Target, a host cell attachment protein from Sphingopyxis sp. Root1497: MQLPHGAHVAVADGERFVLFRNDGDAAIINLVDAVSPEVETSNRSGASPEVRDLDERGHAAGVAALLNKRVLDNDIEKLLIVADPHTLGVMRGHYHGELEKRLIGEIAKTLTNADTAQIEQAISAA

Starting design, a 66-residue minibinder: SLLERLKELLDEMDKFVEERYGKGFSPSESFNAAALYFGYAVRFYNKGDYKNAEKFLKKAEEALKQ

Co-folded model of the target and the binder:
């Protein structure tokens, strides 16, 4: 897909969140860290399925709420969201209408462990 | 327990989302704040920081009542 200069890219899964901004253009995407809010991941292995589900759903809801705030503050004008289908499903229930207007797309992939070049490649190929 | 309170709040928030889903309504400012605080509460809970988890859970509960 085409990613405009200055567009933000939110990359999330059930436990992590990173926010990027495209400092490049649609031909040469160049993602830079856009100062993520203080969202620290701290999942412990061995947690019960019940606790993991609560954590993943609470995290997804919190990420969407945070993006809503950034959009309403005019900090984000164009937004791409990259997350696994479950995280996206929860987030969609929380989108503000203004976020929806600025949303240029969604990529249903888990890329929170990917490096920046891999994320850029995934966006280009979408 | 703190875990039970977190689960109850999540279920309540899910009910609000389901009631609005497909109707084109944006979340209110207070609901959005509740979701944000809830996210923080769950993170602190998973870190074992139960004082901060409860602090943010109370903030989420208060925001949801508005």
């Amino acid at each position: 897909m085409q990613l405009p200069h200055g567009a933000h890219v939110a990359v999330a899964d059930g436990e992590r969140f990173v926010l990027f901004r495209n400092d490049g253009d649609a031909a040469i995407i160049n993602l830079v860290d856009a100062v993520s809010p203080e969202v620290e991941t701290s999942n412990r292995s061995g947690a019960s399925p019940e606790v993991r589900d609560l954590d993943e759903r609470g995290h997804a809801a919190g990420v969407a709420a945070l993006l809503n705030k950034r959009v309403l503050d005019n900090d984000i004008e164009k937004l791409l969201i990259v997350a696994d289908p479950h995280t996206l499903g929860v987030m969609r229930g929380h989108y503000h209408g203004e976020l929806e207007k600025r949303l240029i797309g969604e990529i249903a992939k888990t890329l929170t462990n990917a490096d920046t070049a891999q994320i850029e490649q995934a966006i280009s190929a979408a | 327990s703190l875990l039970e309170r977190l689960k109850e709040l999540l279920d309540e928030m899910d009910k609000f989302v389901e009631e609005r889903y497909g109707k084109g309504f944006s979340p209110s400012e207070s609901f959005n704040a509740a979701a944000l605080y809830f996210g923080y509460a769950v993170r602190f809970y998973n870190k074992g920081d139960y004082k901060n988890a409860e602090k943010f859970l109370k903030k989420a509960e208060e925001a949801l009542k508005q």

The site on the target was largely helical. The binder's first helix lay against target Glu50, Val51, Leu54 and Arg57 and reached Gly93 and His94, while the following loop met target Tyr95, His96 and Gly97. Its second helix ran along the target from Asn68 past Ala65, Ala61 and Gly58 to Asp55 and the loop around Glu40. All structures and binding outcomes here are computer predictions, not measurements.

## Variant 1: F31T and K47E

In the starting design, binder Phe31 rested against target His94, and binder Lys47 formed a salt bridge with Glu40 and touched Ser42. With F31T and K47E, the complex was predicted to form less readily. Thr31 made no lasting contact, and Glu47 put a negative charge near Glu40. Either could have been responsible, and the starting design remained the working design.

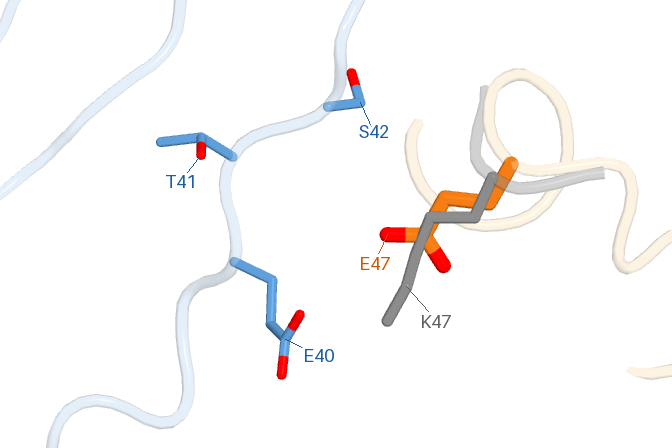
K47E beside target Glu40, Thr41 and Ser42, with the old side chain gray, the new one orange and target residues blue. In every panel, a dashed line is a polar contact in that particular model; the discussion ignores those that don't recur across predictions.

## Variant 2: P27A

Pro27, in the binder's loop, lay against target Tyr95 and His96. P27A greatly weakened predicted binding and was dropped. The variant could not be placed reliably on the target. Proline's ring may both stiffen the loop and fit against the aromatic side chains.

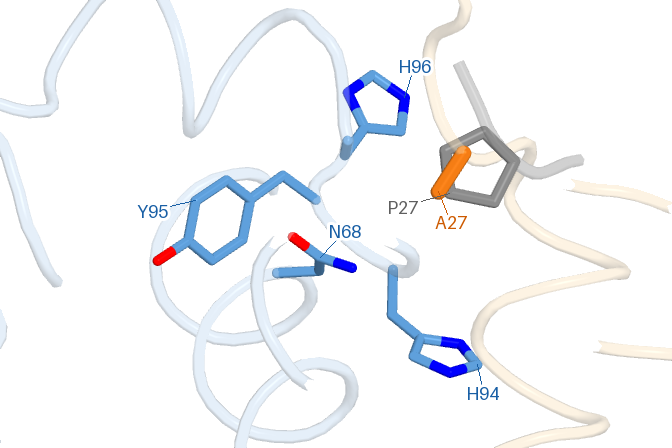
P27A with target Asn68, His94, Tyr95 and His96.

## Variant 3: N46K

Asn46, on the binder's second helix, hydrogen-bonded to target Asp55. In silico, N46K raised affinity, and this variant became the working design. Lys46 stayed against Asp55 and formed a salt bridge with it, so the gain probably came from giving the carboxylate an oppositely charged partner.

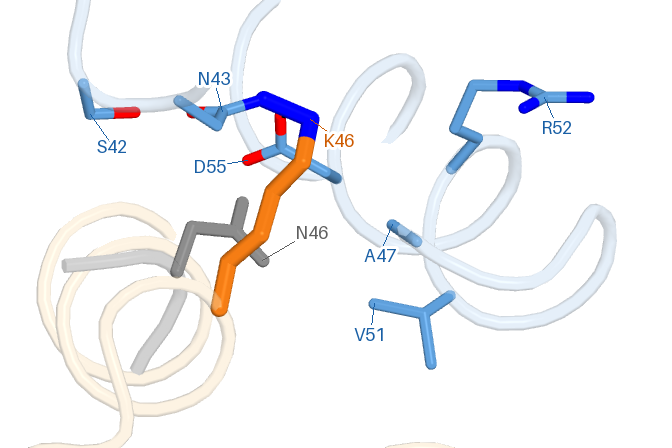
N46K with target Val51, Arg52, Asp55 and nearby residues.

## Variant 4: D14F

Asp14, on the binder's first helix, formed a salt bridge with target Arg57. The modelled grip of the D14F variant loosened sharply, and it was set aside. No dependable binding position emerged. Phenylalanine cannot balance the arginine's charge, and its bulk may also have been hard to accommodate.

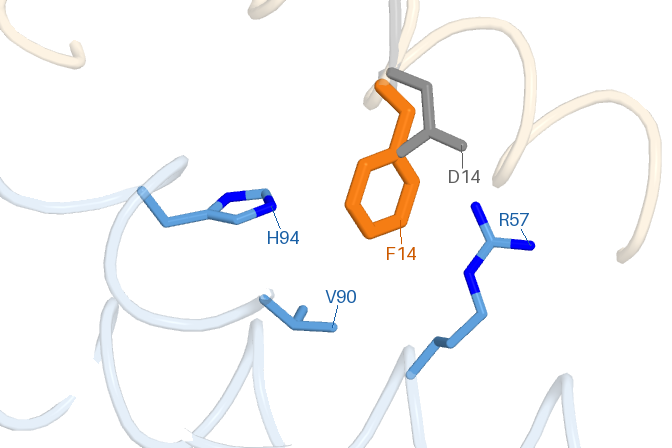
D14F with target Arg57, Val90 and His94.

## Variant 5: N32I and L36I

On the second helix, binder Asn32 hydrogen-bonded to target Asn68 and the backbone of Ala65, and binder Leu36 touched Ala65 and Leu66. The N32I and L36I variant was predicted to bind far less strongly than the working design and was discarded. Its placement was too uncertain to assign contacts, and the effects of the two replacements could not be separated.

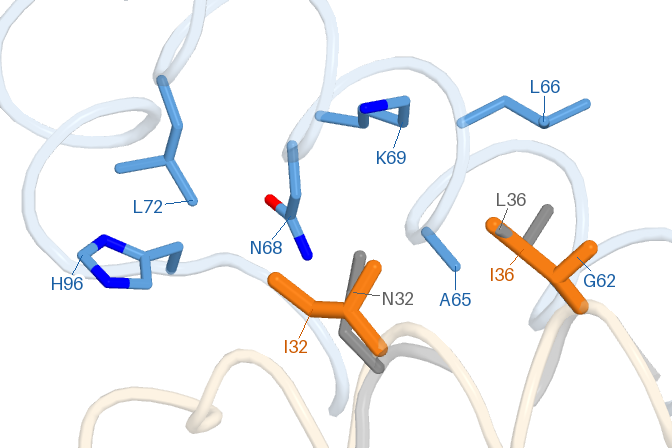
N32I and L36I with target Ala65, Leu66, Asn68 and nearby residues.

## Variant 6: F31V

Binder Phe31, early in the second helix, leaned on target His94. Upon F31V, the modelled complex formed far less readily, and the replacement was dropped. Like threonine earlier, valine made no persistent contact with the target, suggesting that these short, branched side chains could not span the gap that the aromatic ring filled.

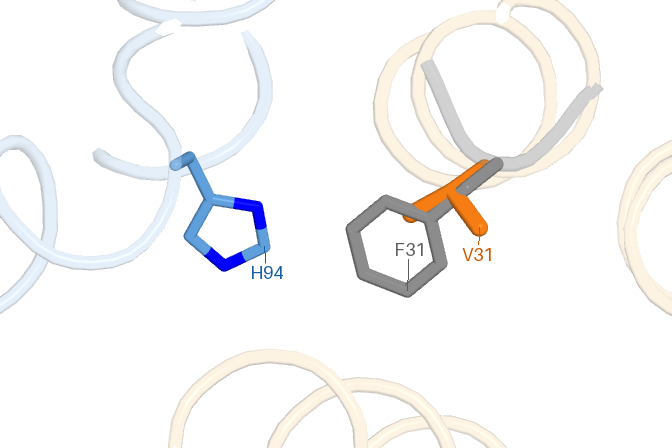
F31V with target His94.

## Variant 7: L6A

Leu6, on the binder's first helix, made a nonpolar contact with target Leu54. L6A weakened predicted binding and was not kept. Ala6 only grazed Leu54, and binder Val42 lost contact with it too. The shorter side chain probably loosened a hydrophobic cluster shared by both helices.

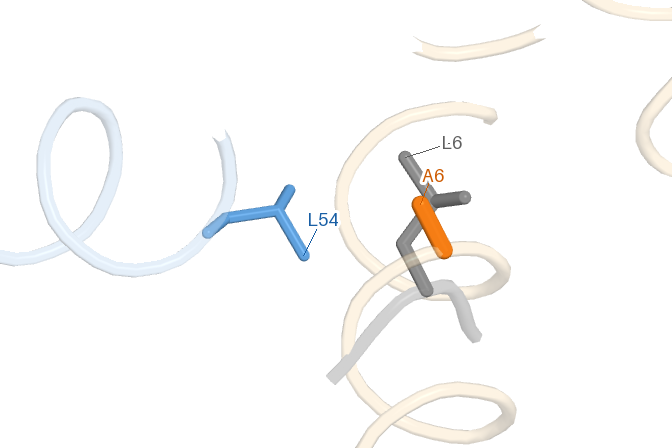
L6A with target Leu54.

## Variant 8: R43E

In the working design, Arg43 on the binder's second helix touched target Val39. In silico, R43E lowered affinity, so arginine stayed. Glu43 lay close to target Asp55, and repulsion in this acidic part of the site was the likely cause.

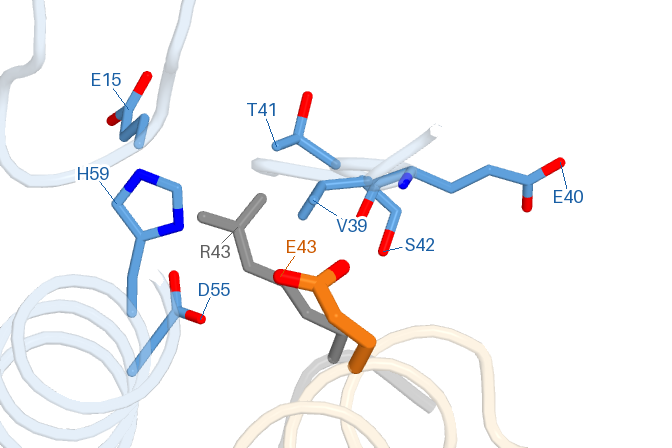
R43E with target Glu15, Val39, Glu40, Asp55 and nearby residues.

## Variant 9: L10R

Leu10, on the binder's first helix, sat against target Leu54 and Arg57. The predicted grip of the L10R variant neither tightened nor loosened appreciably, and leucine was retained. Arg10 touched both residues, although it brought a like charge near Arg57. Its long aliphatic stem may have stood in for leucine.

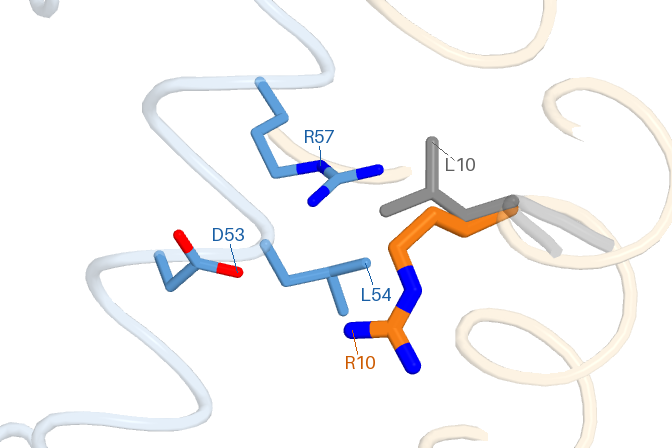
L10R with target Asp53, Leu54 and Arg57.

## Variant 10: L36D

Binder Leu36 covered target Ala65 and Leu66. The L36D variant was expected to bind far less strongly than the working design and was rejected. It had no well-defined position on the target. Burying a carboxylate against this nonpolar patch would probably be costly, since it would shed water without gaining a partner.

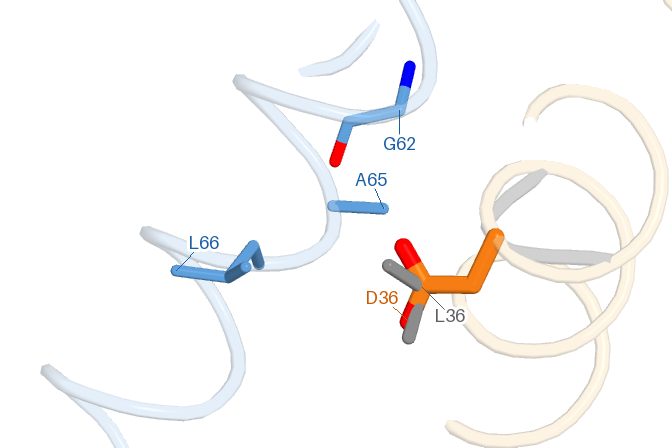
L36D, overlaid on the earlier design's pose, with target Gly62, Ala65 and Leu66.

## Variant 11: V42H

Val42, on the binder's second helix, touched target Leu54 and Asp55. With V42H, the complex was predicted to form far less readily, and valine stayed. His42 hydrogen-bonded to Asp55 but left Leu54, as did binder Leu6. Binder Leu10 now reached Gly58, and binder Asp11 paired with Arg57. The larger ring apparently shifted the helices at a cost that the new contacts did not repay.

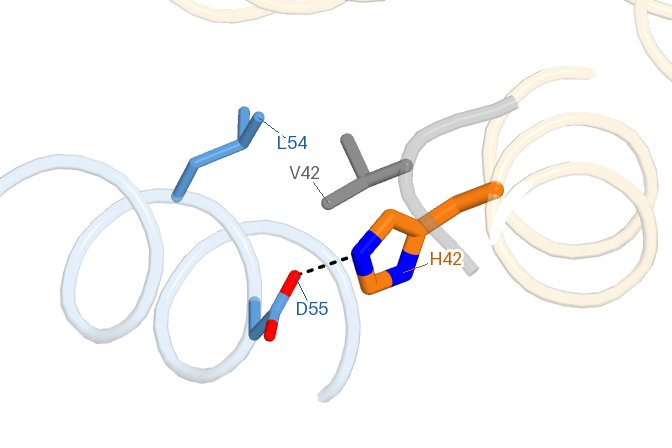
V42H with target Leu54 and Asp55.

## Variant 12: L10Q

Binder Leu10 contacted target Leu54 and Arg57. L10Q weakened predicted binding and was dropped. Gln10 still touched both residues, so the contacts did not explain why it fared worse than leucine when arginine had not.

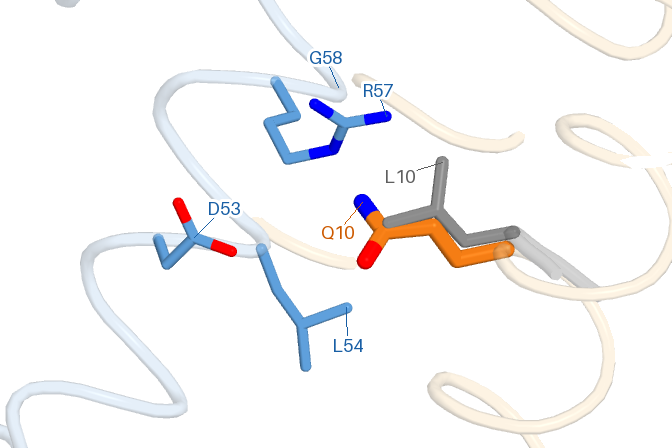
L10Q with target Asp53, Leu54, Arg57 and Gly58.

## Variant 13: F38H

Phe38, midway along the binder's second helix, lay over target Leu54 and Gly58. In silico, F38H lowered affinity steeply, and it was not adopted. His38 hardly reached either residue, although binder Asp11 gained a salt bridge with Arg57. Glycine leaves an open patch on a helix, which the larger, less polar phenyl ring probably covered better.

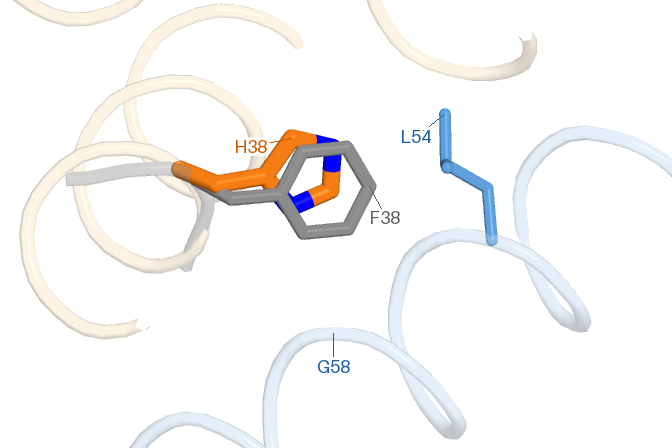
F38H with target Leu54 and Gly58.

## Variant 14: D14A and P27L

Binder Asp14 paired with target Arg57, and binder Pro27 rested on Tyr95 and His96. The modelled grip of the D14A and P27L variant loosened greatly, and neither replacement was kept. No trustworthy arrangement of the complex was found. Both positions had been sensitive when changed singly, so either or both could have contributed.

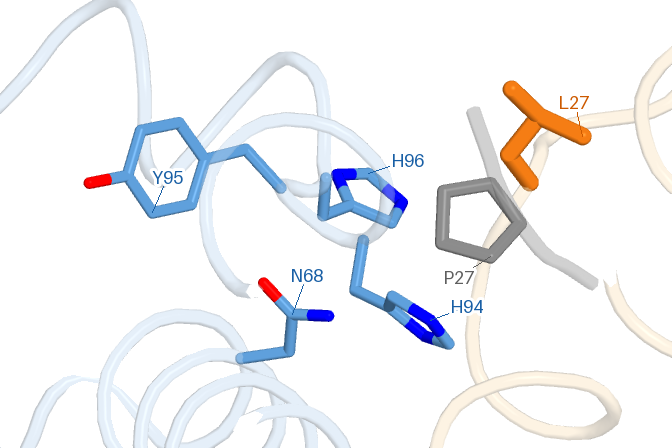
P27L, overlaid on the earlier design's pose, with target Asn68, His94, Tyr95 and His96.

## Variant 15: A33D and L36I

On the binder's second helix, Ala33 had no consistent contact with the target, while Leu36 touched target Ala65 and Leu66. The A33D and L36I variant was predicted to bind more strongly and became the working design. Asp33 formed a salt bridge with Lys69, and Ile36 kept the nonpolar contacts while also reaching Lys69. Farther along, binder Arg43 hydrogen-bonded to the backbone of Glu40, and binder Phe44 met that residue. The new charge pair plausibly helped, but neither replacement was tested alone.

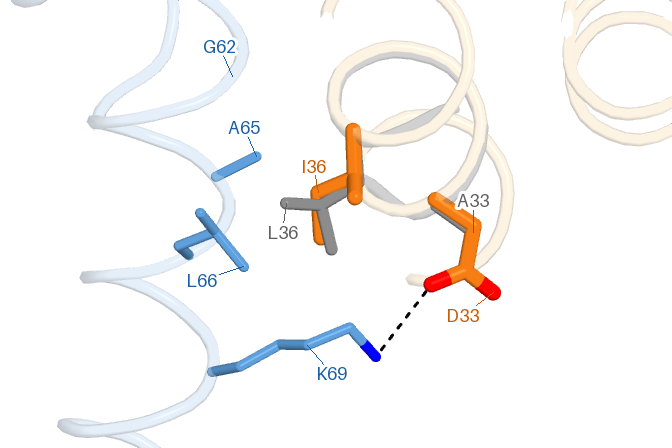
A33D and L36I with target Gly62, Ala65, Leu66 and Lys69.

## Variant 16: L10A

Binder Leu10 still lay against target Leu54 and Arg57. Upon L10A, the modelled complex formed about as readily, and the working design was unchanged. Ala10 only brushed those residues, and binder Leu6 lost contact with Leu54. Bulk at position 10 thus seemed dispensable in this design, although the contacts did not show why.

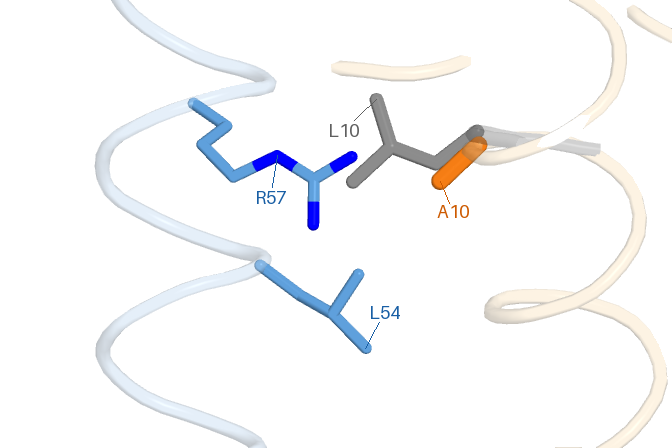
L10A with target Leu54 and Arg57.

## Variant 17: V42A

Binder Val42 sat against target Leu54 and Asp55. V42A strengthened predicted binding and was carried into the working design. Ala42 touched only Leu54, and binder Lys46 gained a salt bridge with target Glu15. A smaller side chain, and one that favors helices, may have let the second helix settle better against the target.

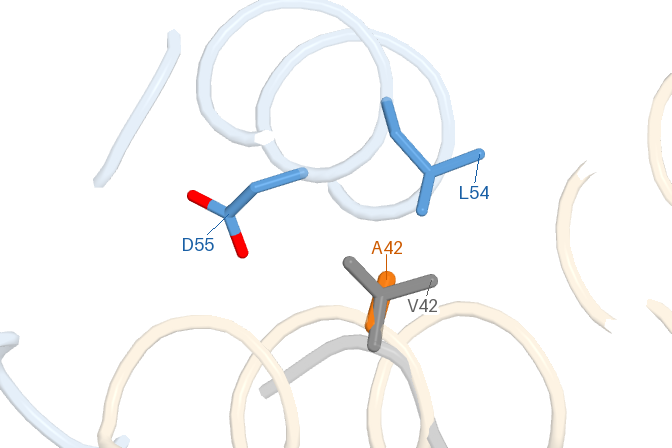
V42A with target Leu54 and Asp55.

## Variant 18: A42R

The newly introduced binder Ala42 touched target Leu54. In silico, A42R lowered affinity markedly, and alanine stayed. Arg42 formed a salt bridge with Asp55, hydrogen-bonded to its backbone and to His59, and touched Gly58, but left Leu54. Binder Ala35 lost Ala61, and binder Arg43 traded its hydrogen bonds to the backbone of Gly14 and Glu15 for a salt bridge with Glu38. As with histidine, a large side chain here appeared to disturb the surrounding fit.

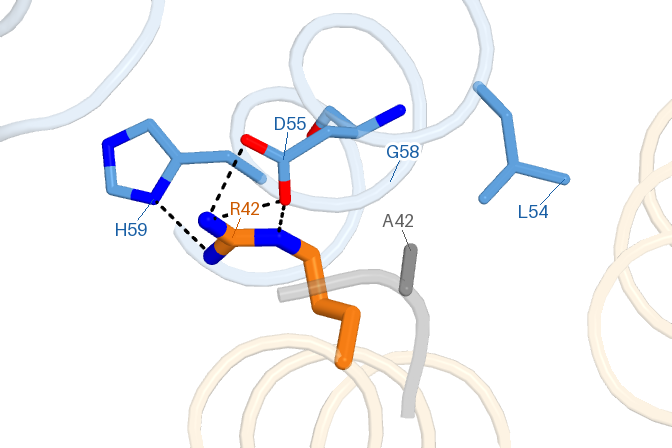
A42R with target Leu54, Asp55, Gly58 and His59.

## Variant 19: N32I

Binder Asn32 hydrogen-bonded to target Asn68 and the backbone of Ala65. The predicted grip of the N32I variant was about the same, and asparagine was retained. Ile32 touched both residues without hydrogen bonds, and binder Ala35 lost Ala61. Nonpolar contact may have made up for the lost bonds. Because this variant also carried Ile36, the large drop in variant 5 evidently depended on the rest of the sequence, which then lacked Asp33 and Ala42.

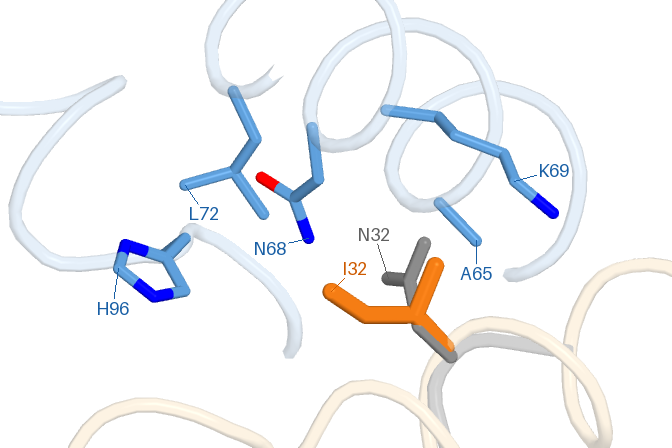
N32I with target Ala65, Asn68, Lys69, Leu72 and His96.

## Final design and target preferences

The best design overall was variant 17, carrying A33D, L36I, V42A and N46K: SLLERLKELLDEMDKFVEERYGKGFSPSESFNDAAIYFGYAARFYKKGDYKNAEKFLKKAEEALKQ

It was predicted to bind far more strongly than the starting design, and its interface was modelled with confidence.

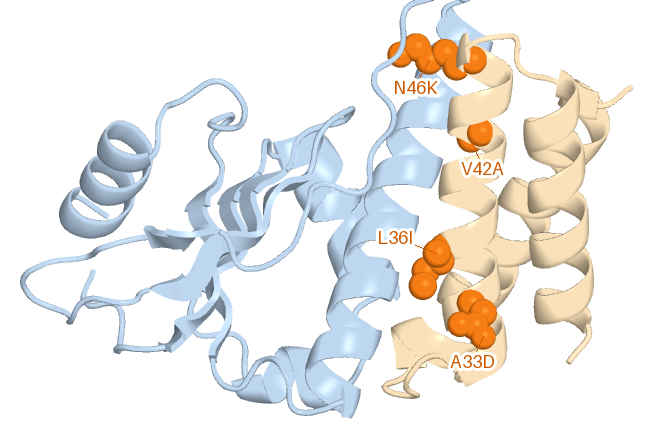
The final complex, with the target pale blue, the binder pale orange and side chains that differ from the start as orange spheres.

The predictions favored a nonpolar center, with binder Leu6 and Phe38 on target Leu54 and Gly58, and a small residue, alanine, at binder position 42. They also favored a branched hydrophobic side chain at position 36 over target Ala65 and Leu66, and binder Pro27 and Phe31 against target His94 to His96.

Around this center, they favored complementary charges. Binder Arg43, Lys46 and Lys47 faced the target's acidic Glu15, Glu40 and Asp55, while binder Asp14 and Asp33 paired with target Arg57 and Lys69. The evidence for positions 33 and 47 came only from paired replacements. Binder position 32 tolerated isoleucine in the final background, and position 10 tolerated arginine or alanine, though not glutamine.

The predictions argued against acidic residues at binder positions 36 and 43, and possibly 47, against shrinking Leu6, Phe31 or Phe38, and against replacing Asp14 or Pro27. They also disfavored large side chains at position 42, even those that made new hydrogen bonds or a salt bridge.